# An antibody Fv against the response regulator PleD

The Fv covered a largely hydrophobic surface of the Planctomycetia response regulator PleD, where strands and flanking helices met a more polar rim formed by the N-terminal segment and nearby loops. All structures and effects described here came from structure prediction, and real binding may differ.

Target sequence: MSDSTLPEGTHRILIADDNVANRELLEAYLAEIDCEIETSVDGQDTLDKIASFEPDVVLLDVMMPKLSGFEVCKQIKDNPDTSHVMVFVDVSNAFAMP

Starting design: VH: EVQLVESGAEVKKPGSSVKVSCKASGGSFSLHLYSWVRQAPGQGLEWMGGIFPLINQPNYAQKFQGRVTITADRSTSTVYMELSGLRSEDTAVYYCARNGLTRGLPGITLWGRGTLVTVSS VL: QSVLTQPPSASGTPGQRVTISCSGSSSNIGSRHVYWYQQLPGTAPKLLIYRNNKRPSGVPDRFSGSKSGTSASLAISGLRSEDEADYYCATHLDNPIAIVFGGGTKLTVL

Predicted complex (target, then binder):
Amino acid sequence: MSDSTLPEGTHRILIADDNVANRELLEAYLAEIDCEIETSVDGQDTLDKIASFEPDVVLLDVMMPKLSGFEVCKQIKDNPDTSHVMVFVDVSNAFAMP
Amino acid sequence: EVQLVESGAEVKKPGSSVKVSCKASGGSFSLHLYSWVRQAPGQGLEWMGGIFPLINQPNYAQKFQGRVTITADRSTSTVYMELSGLRSEDTAVYYCARNGLTRGLPGITLWGRGTLVTVSS
Amino acid sequence: QSVLTQPPSASGTPGQRVTISCSGSSSNIGSRHVYWYQQLPGTAPKLLIYRNNKRPSGVPDRFSGSKSGTSASLAISGLRSEDEADYYCATHLDNPIAIVFGGGTKLTVL
Repeated sequence: MSDSTLPEGTHRILIADDNVANRELLEAYLAEIDCEIETSVDGQDTLDKIASFEPDVVLLDVMMPKLSGFEVCKQIKDNPDTSHVMVFVDVSNAFAMP
Repeated sequence: EVQLVESGAEVKKPGSSVKVSCKASGGSFSLHLYSWVRQAPGQGLEWMGGIFPLINQPNYAQKFQGRVTITADRSTSTVYMELSGLRSEDTAVYYCARNGLTRGLPGITLWGRGTLVTVSS
Repeated sequence: QSVLTQPPSASGTPGQRVTISCSGSSSNIGSRHVYWYQQLPGTAPKLLIYRNNKRPSGVPDRFSGSKSGTSASLAISGLRSEDEADYYCATHLDNPIAIVFGGGTKLTVL
């Protein structure tokens, strides 16, 4: 019986949030996991980092300067070169709220 | 060596609830998507819902909204599915399934063996 | 009823090429990656094709996937008796956690 042979690579995670405390909280949480982390501080910075960092996963806050998280998500999904990137929106509520 | 080990088969009465567990071994538990997929006898695969444990974000198929609850326990690397208000139509094999999050978007690369839940009076 | 429509059955003889279709819409197949799963009798499903046309390691190259417009297709060349199984197409939705499966196709090898 053959096992699943798809290797798990090192995860490349982009944290897109304009709030420094939220970014630091997520970075601290992810420090215990074997992954590469990059941050972005607004919607345009996020799109630039998609190209330069090439993330597997984007954790995307809704309320960011320049482009909202929803606008960023739409642009990522509509672009064939980036449509493979997994995007999770509204992540700050999962960590910032009790 | 990566496995999904589901809890054992159950026989339940109509109107009751069932909670199935799925313990994940190996890898980064929090950095995978987990799904529950059921299959009634002679029928196709039916996605019930799933969870991304890293951000504690569940999502449920509309058909099961209000009856299904999916949770994750990061300390034990275990995902749970609870289905309430059981009916005979809920008799099925319940699979735990895991997606990777790498840029390859590999889909579900790992399935449990399935847990038979039988609902009978 | 699934929003991804597959024929309920397909058949072929050993050595032939068989295709299994999966029809959807612009909101699923037209804009999202397609996955195929094989389920041998009495077993859990396994991944056969990911991201429309890619094979995981260990899947023979006689299995191939393609996508055009709002339809996807699984092709099996050099059909073998062990290919007799159920085949499911699937897509993720906007939330990557969410998955839709097609209704499934039972492939019979004559």

Binder residues are marked HC (heavy chain) or LC (light chain) and numbered sequentially along each chain; unmarked residues belong to the target. Each variant was made from, and compared with, the best design so far, called the working design.

## Variant 1: HC S28E and T109G

HC Ser28 in CDR-H1 had no lasting partner, while HC Thr109 in CDR-H3 rested on Leu6. With glutamate and glycine in their places, the variant underperformed in silico. It could not be placed reliably on the target. Glycine may have cost the Leu6 contact and loosened the loop, though the new charge could also have contributed.

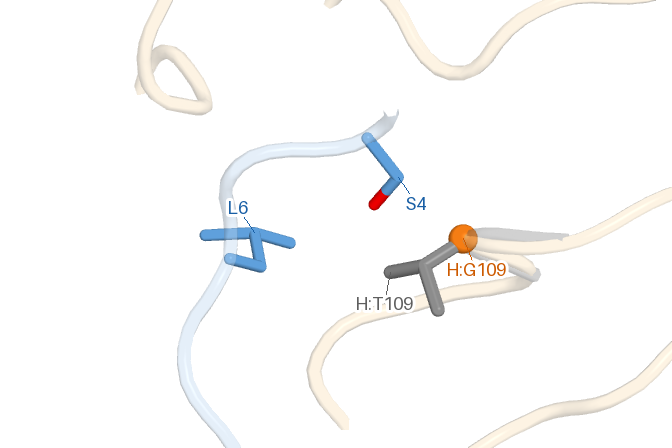
HC T109G near Ser4 and Leu6, laid onto the earlier pose, with the old side chain gray, the new residue orange and target residues blue. Here and below, any dashes link polar atoms that lie close in one sampled model; the text counts only contacts that most of the models share.

## Variant 2: HC L31Y and L33A

Two CDR-H1 leucines changed, HC Leu31 against His11 and Ile33, and HC Leu33 against Phe88. The predicted effect was strongly negative, and no trustworthy complex emerged. Tyrosine may have crowded the first site, or alanine left a gap at the second.

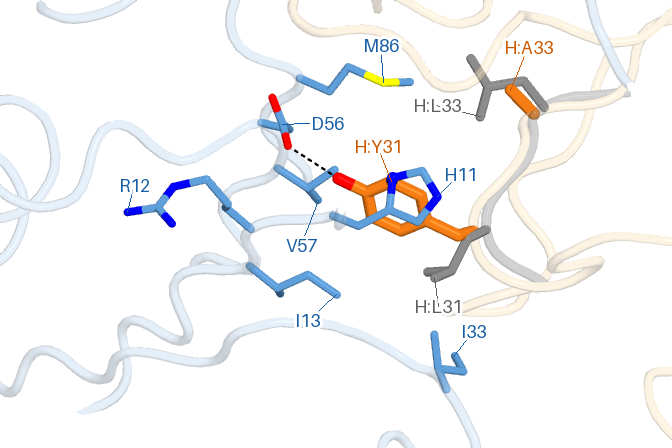
HC L31Y and L33A with target residues including His11, Ile33, Val57 and Met86.

## Variant 3: HC F52R and L101F

Arginine replaced HC Phe52 in CDR-H2, which lay against Phe88, and phenylalanine replaced HC Leu101 in CDR-H3, which covered Val57 and Met86. This variant was expected to be a much weaker binder. Its binding mode was uncertain, but a charge on a hydrophobic patch and a rigid ring in place of leucine were both plausible liabilities.

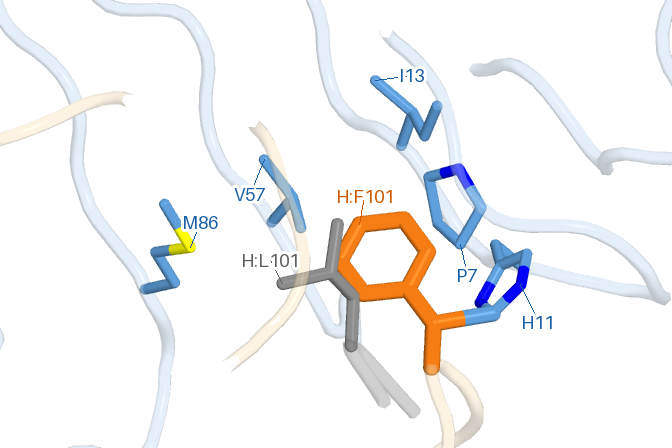
HC L101F among Pro7, His11, Ile13, Val57 and Met86.

## Variant 4: HC H32Q and L105V

HC His32 in CDR-H1 made no consistent contact, and HC Leu105 in CDR-H3 touched Met86. Changing them to glutamine and valine left the prediction about level, and neither mutation was kept. In a shifted pose, the glutamine grazed His11, the valine found no partner, and Leu6 parted from HC Pro106 and LC Tyr50. The contacts did not explain why these losses cost so little.

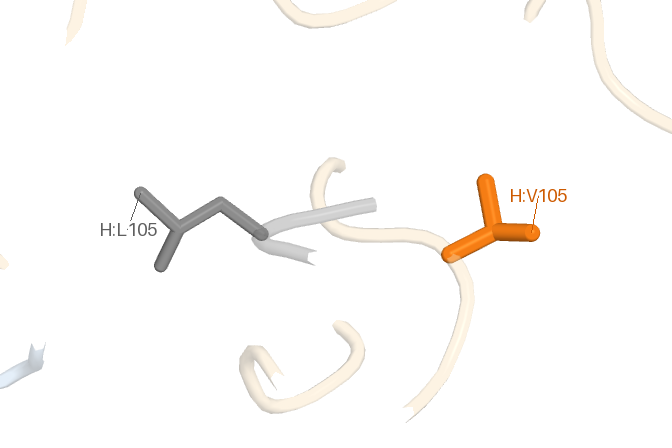
HC L105V, with the earlier binder laid onto the new pose.

## Variant 5: HC L54N and LC I97F

HC Leu54 in CDR-H2 sat against the helical residues Tyr29 and Leu30, while LC Ile97 in CDR-L3 met Phe88. The variant carrying asparagine and phenylalanine underperformed badly in silico, with no dependable pose. A polar amide would probably be a poor match for that greasy helix face, although this pair could not separate the two mutations.

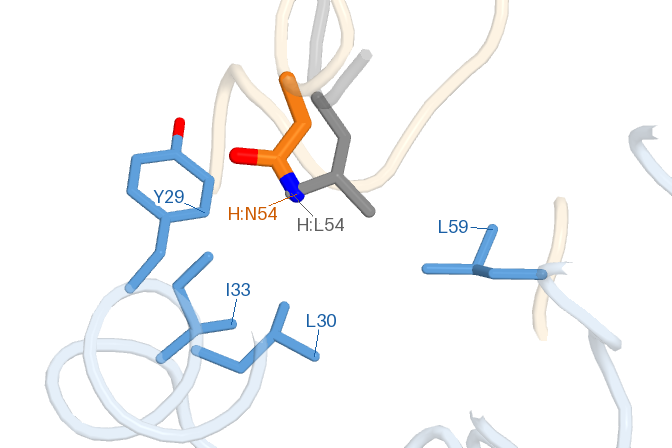
HC L54N laid onto the earlier pose, beside Tyr29, Leu30, Ile33 and Leu59.

## Variant 6: HC S30Y and L101I

HC Ser30 in CDR-H1, hydrogen-bonded to Tyr29, became tyrosine, and HC Leu101, on Val57 and Met86, became isoleucine. The predicted effect was neutral, so the working design stood. The isoleucine kept both partners, while the tyrosine traded the hydrogen bond for packing against Ile33. As the pose moved, HC Leu31 gained Ile13 and Leu30 and HC Ile55 lost Phe95, so gains and losses may have cancelled.

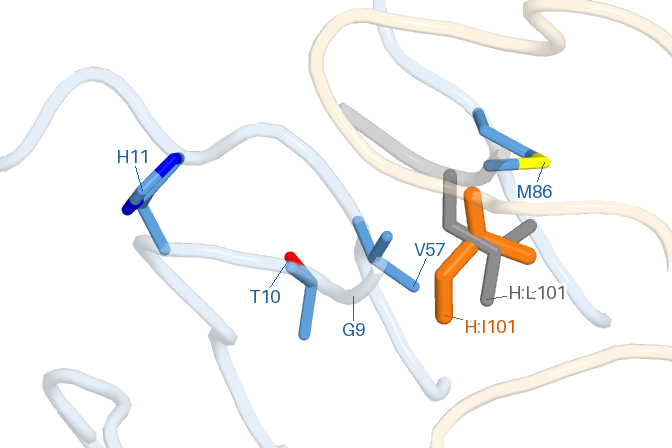
HC L101I with Gly9, Thr10, His11, Val57 and Met86.

## Variant 7: HC L101I and T102K

Isoleucine again replaced HC Leu101 over Val57 and Met86, now with lysine replacing HC Thr102, which only brushed Glu8, Gly9, His11 and Asp56. The variant outperformed the working design in silico, and both mutations were carried forward.

HC Lys102 formed a salt bridge with Asp56, hydrogen-bonded to the Thr10 backbone and lay along His11, which HC Ile101 also reached. The pose shifted, bringing HC Phe52 onto Val57 while some packing on Tyr29, Phe88 and Val91 was lost. Since the isoleucine had already appeared in a neutral pair, the lysine, long enough to engage the acidic rim, was the likelier cause.

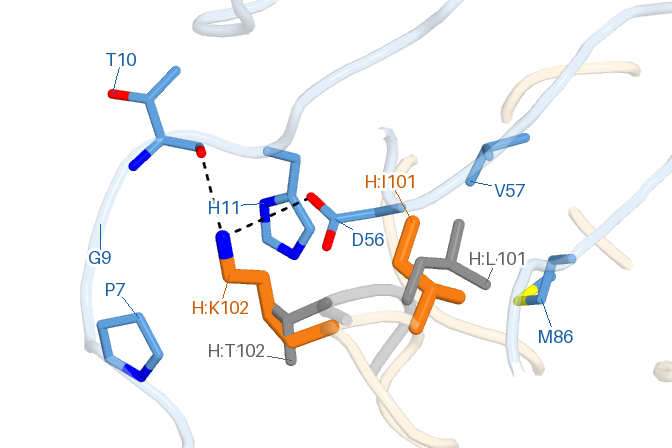
HC T102K and L101I with target residues including Thr10, His11, Asp56, Val57 and Met86.

## Variant 8: HC I55V, HC P58A and LC I97F

In CDR-H2, HC Ile55 contacted Leu59, Phe88 and Phe95, and HC Pro58 had no regular partner; LC Ile97 leaned on Phe88. With valine, alanine and phenylalanine respectively, the Fv was expected to be a stronger binder and became the working design.

HC Val55 settled against Phe88, Val91 and Phe95, whereas HC Ala58 stayed free and LC Phe97 only skimmed Met86. In the adjusted pose, HC His32 hydrogen-bonded to Glu8 and HC Gln57 met Phe88, at the cost of some packing on Val57 and Met86. The benefit may have come from this reseating, and no single mutation could be credited.

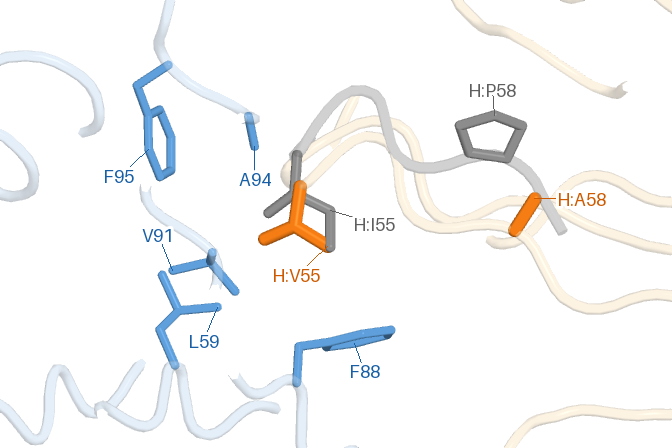
HC I55V and P58A with Leu59, Phe88, Val91, Ala94 and Phe95.

## Variant 9: HC L54I and Q57E

HC Leu54, on Tyr29 and Leu30, became isoleucine. HC Gln57, which touched Phe88 and hydrogen-bonded to the Val89 backbone, became glutamate. The predicted effect was large and negative. The isoleucine contacted Leu30 and Ile33, the glutamate kept Phe88 but lost the hydrogen bond, and framework HC Arg74 released the Ala94 backbone. Glutamate cannot donate a hydrogen bond as glutamine does, which may explain part of the drop.

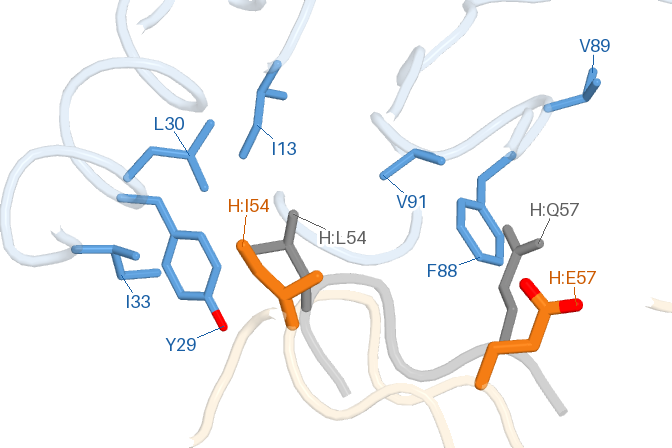
HC L54I and Q57E with target residues including Tyr29, Leu30, Ile33, Phe88 and Val89.

## Variant 10: HC L54M and LC N95L

Methionine replaced HC Leu54 at Tyr29 and Leu30. Leucine replaced LC Asn95 in CDR-L3, which engaged Lys77 and hydrogen-bonded to the backbone of Val85 and Val87. In silico, the variant underperformed by a wide margin.

HC Met54 reached Ile13 and Leu30, and LC Leu95 merely rested on Val87. New packing appeared elsewhere, but the hydrogen bonds from HC His32 to Glu8 and HC Arg74 to Ala94 disappeared. Extra hydrophobic contact apparently could not replace the polar anchors.

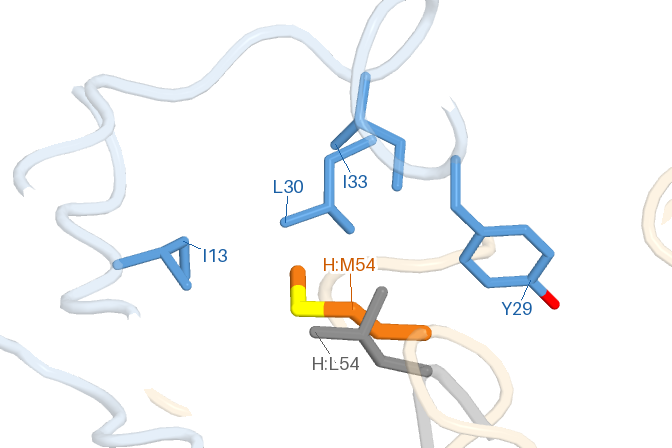
HC L54M beside Ile13, Tyr29, Leu30 and Ile33.

## Variant 11: HC H32R, L54Y and L105K

HC His32 and HC Leu105, both in contact with Glu8, became arginine and lysine, while HC Leu54, on Tyr29 and Leu30, became tyrosine. The result was expected to be a far weaker binder, and its placement was unresolved. Any attraction to Glu8 may have been outweighed by losing the histidine's hydrogen bond or forcing a ring against the helix.

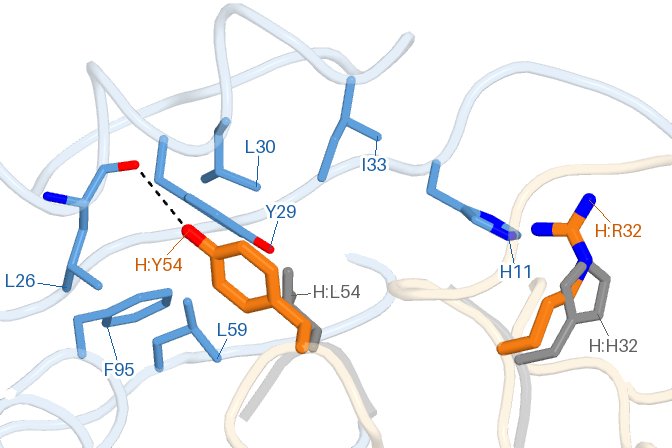
HC L54Y and H32R with target residues including His11, Tyr29, Leu30 and Ile33.

## Variant 12: HC L31V, LC Y50A and LC N95G

Three side chains were cut back: HC Leu31 on His11 and Ile33, framework LC Tyr50 on Leu6, and LC Asn95 at Lys77, Val85 and Val87. The predicted effect was sharply negative.

In a shifted pose, HC Val31 kept Ile33 and bonded to His11 through its own backbone, but LC Ala50 lost Leu6 and LC Gly95 only grazed Ser83. The bonds to Glu8 and Ala94 again vanished. Fresh contacts with His84 and Phe88 seemingly could not offset these losses.

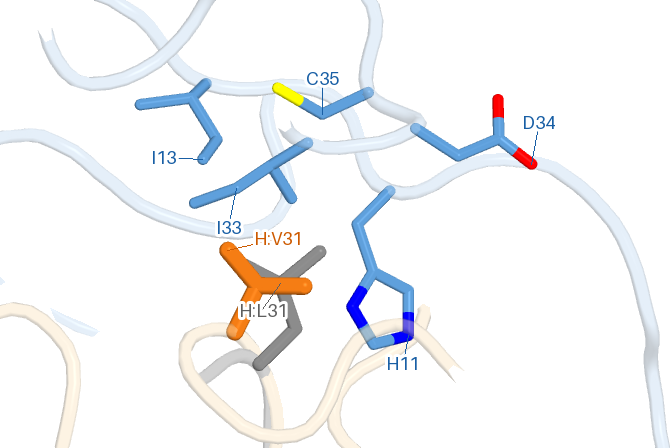
HC L31V with His11, Ile13, Ile33, Asp34 and Cys35.

## Variant 13: HC L31Y and LC Y50P

Tyrosine replaced HC Leu31 at His11 and Ile33, and proline replaced LC Tyr50 at Leu6. This pair underperformed severely in silico and gave no credible arrangement. The result echoed variant 2, suggesting limited room at HC position 31, although proline could equally have distorted the LC framework.

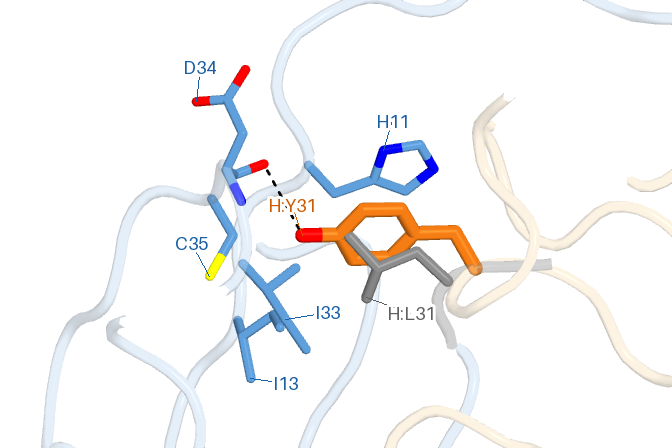
HC L31Y near His11, Ile13, Ile33, Asp34 and Cys35.

## Variant 14: HC S30H and P106N

HC Ser30 by now made only glancing contact with Tyr29 and Ile33, and HC Pro106 in CDR-H3 lay on Leu6. Substituting histidine and asparagine had a positive predicted effect, and both joined the working design.

HC His30 packed against Ile33. HC Asn106 had no stable partner, but HC Thr109 and LC Leu47 took up Leu6, and HC Lys102 added Gly9. Removing the proline may have let the loop settle. The histidine may also have helped, though a ring on Ile33 had brought no net gain in variant 6.

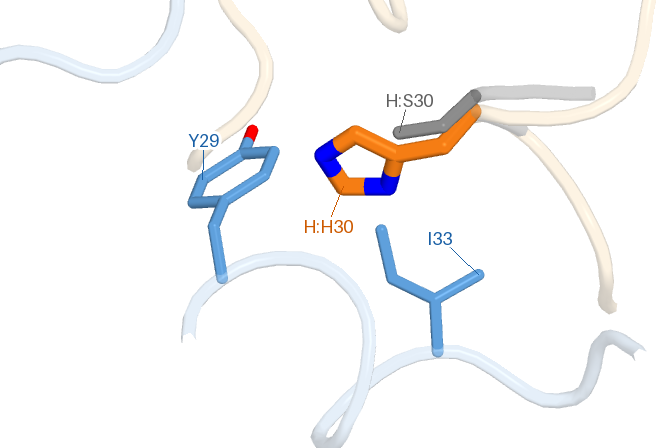
HC S30H beside Tyr29 and Ile33.

## Variant 15: HC V55L, HC Q57R and LC N95S

HC Val55 touched Phe88 and Val91, HC Gln57 held Phe88 and the Val89 backbone, and LC Asn95 engaged Lys77, Val85 and Val87. With leucine, arginine and serine, the variant was expected to be a weaker binder.

The leucine added Leu59, and the arginine left Phe88 while bonding to the backbone of Val89 and Asp90. The serine held nothing, HC Arg74 lost Ala94, and LC Leu47 lost Leu6. Removal of the asparagine was a plausible cause, consistent with variants 10 and 12.

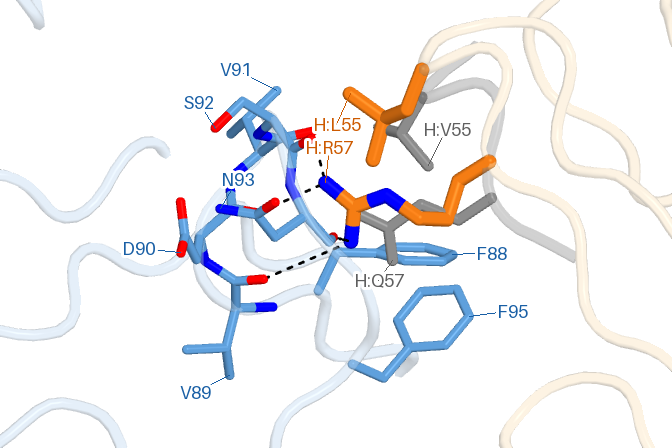
HC Q57R and V55L with target residues including Phe88, Val89, Asp90 and Val91.

## Variant 16: HC V55W and K102V

Tryptophan replaced HC Val55 on Phe88 and Val91, and valine replaced HC Lys102, which ran along Glu8 to His11 and paired with Asp56. The variant greatly underperformed in silico, leaving no reliable complex to inspect. Valine could not form the salt bridge, and tryptophan was probably too bulky for its site.

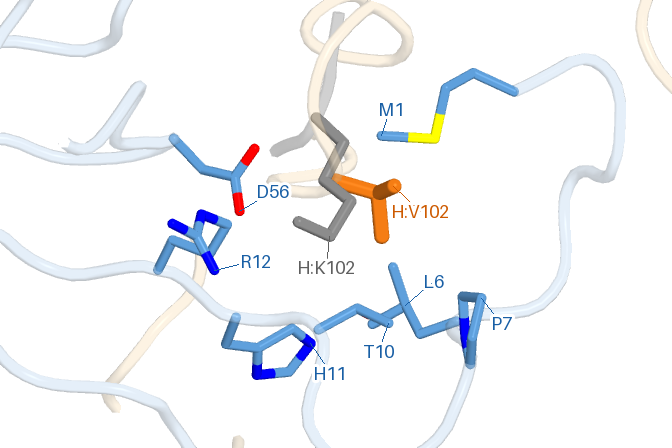
HC K102V with target residues including Thr10, His11, Arg12 and Asp56.

## The resulting design

The best design was variant 14, carrying HC S30H, I55V, P58A, L101I, T102K and P106N with LC I97F. It had a confidently predicted interface and was expected to be a much stronger binder than the starting Fv.

Final sequence: VH: EVQLVESGAEVKKPGSSVKVSCKASGGSFHLHLYSWVRQAPGQGLEWMGGIFPLVNQANYAQKFQGRVTITADRSTSTVYMELSGLRSEDTAVYYCARNGIKRGLNGITLWGRGTLVTVSS VL: QSVLTQPPSASGTPGQRVTISCSGSSSNIGSRHVYWYQQLPGTAPKLLIYRNNKRPSGVPDRFSGSKSGTSASLAISGLRSEDEADYYCATHLDNPFAIVFGGGTKLTVL

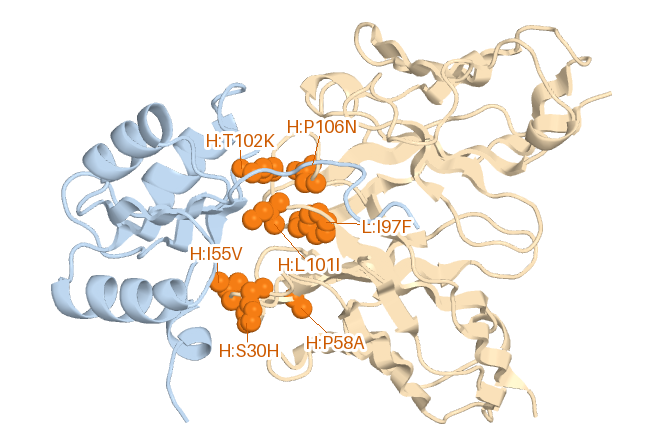
The final complex, with the target pale blue, the binder pale orange and side chains that differ from the start as orange spheres.

## What this target wanted from a binder

The predictions favored a hydrophobic center of moderately sized side chains: HC Leu31 on His11 and Ile33, HC Leu54 on Leu30, HC Val55 on Phe88 and Val91, and HC Ile101 on Val57 and Met86, with aromatic HC Phe52 spanning Val57 and Phe88. To one side, LC Tyr50, HC Thr109 and their neighbors enclosed Leu6.

Around that center they favored polar anchors: a long cation at HC 102 for Asp56, histidine at HC 32 for Glu8, HC Arg74 for Tyr29 and Ala94, and amides at HC 57 and LC 95 for the target's backbone.

Because mutations always came in groups, the cautions remained inferences. The predictions disfavored variants that replaced HC Leu31, HC Leu54 or LC Asn95, even conservatively, put large rings at HC 31, 54, 55 or 101, or placed a charge at HC 52 on the hydrophobic face.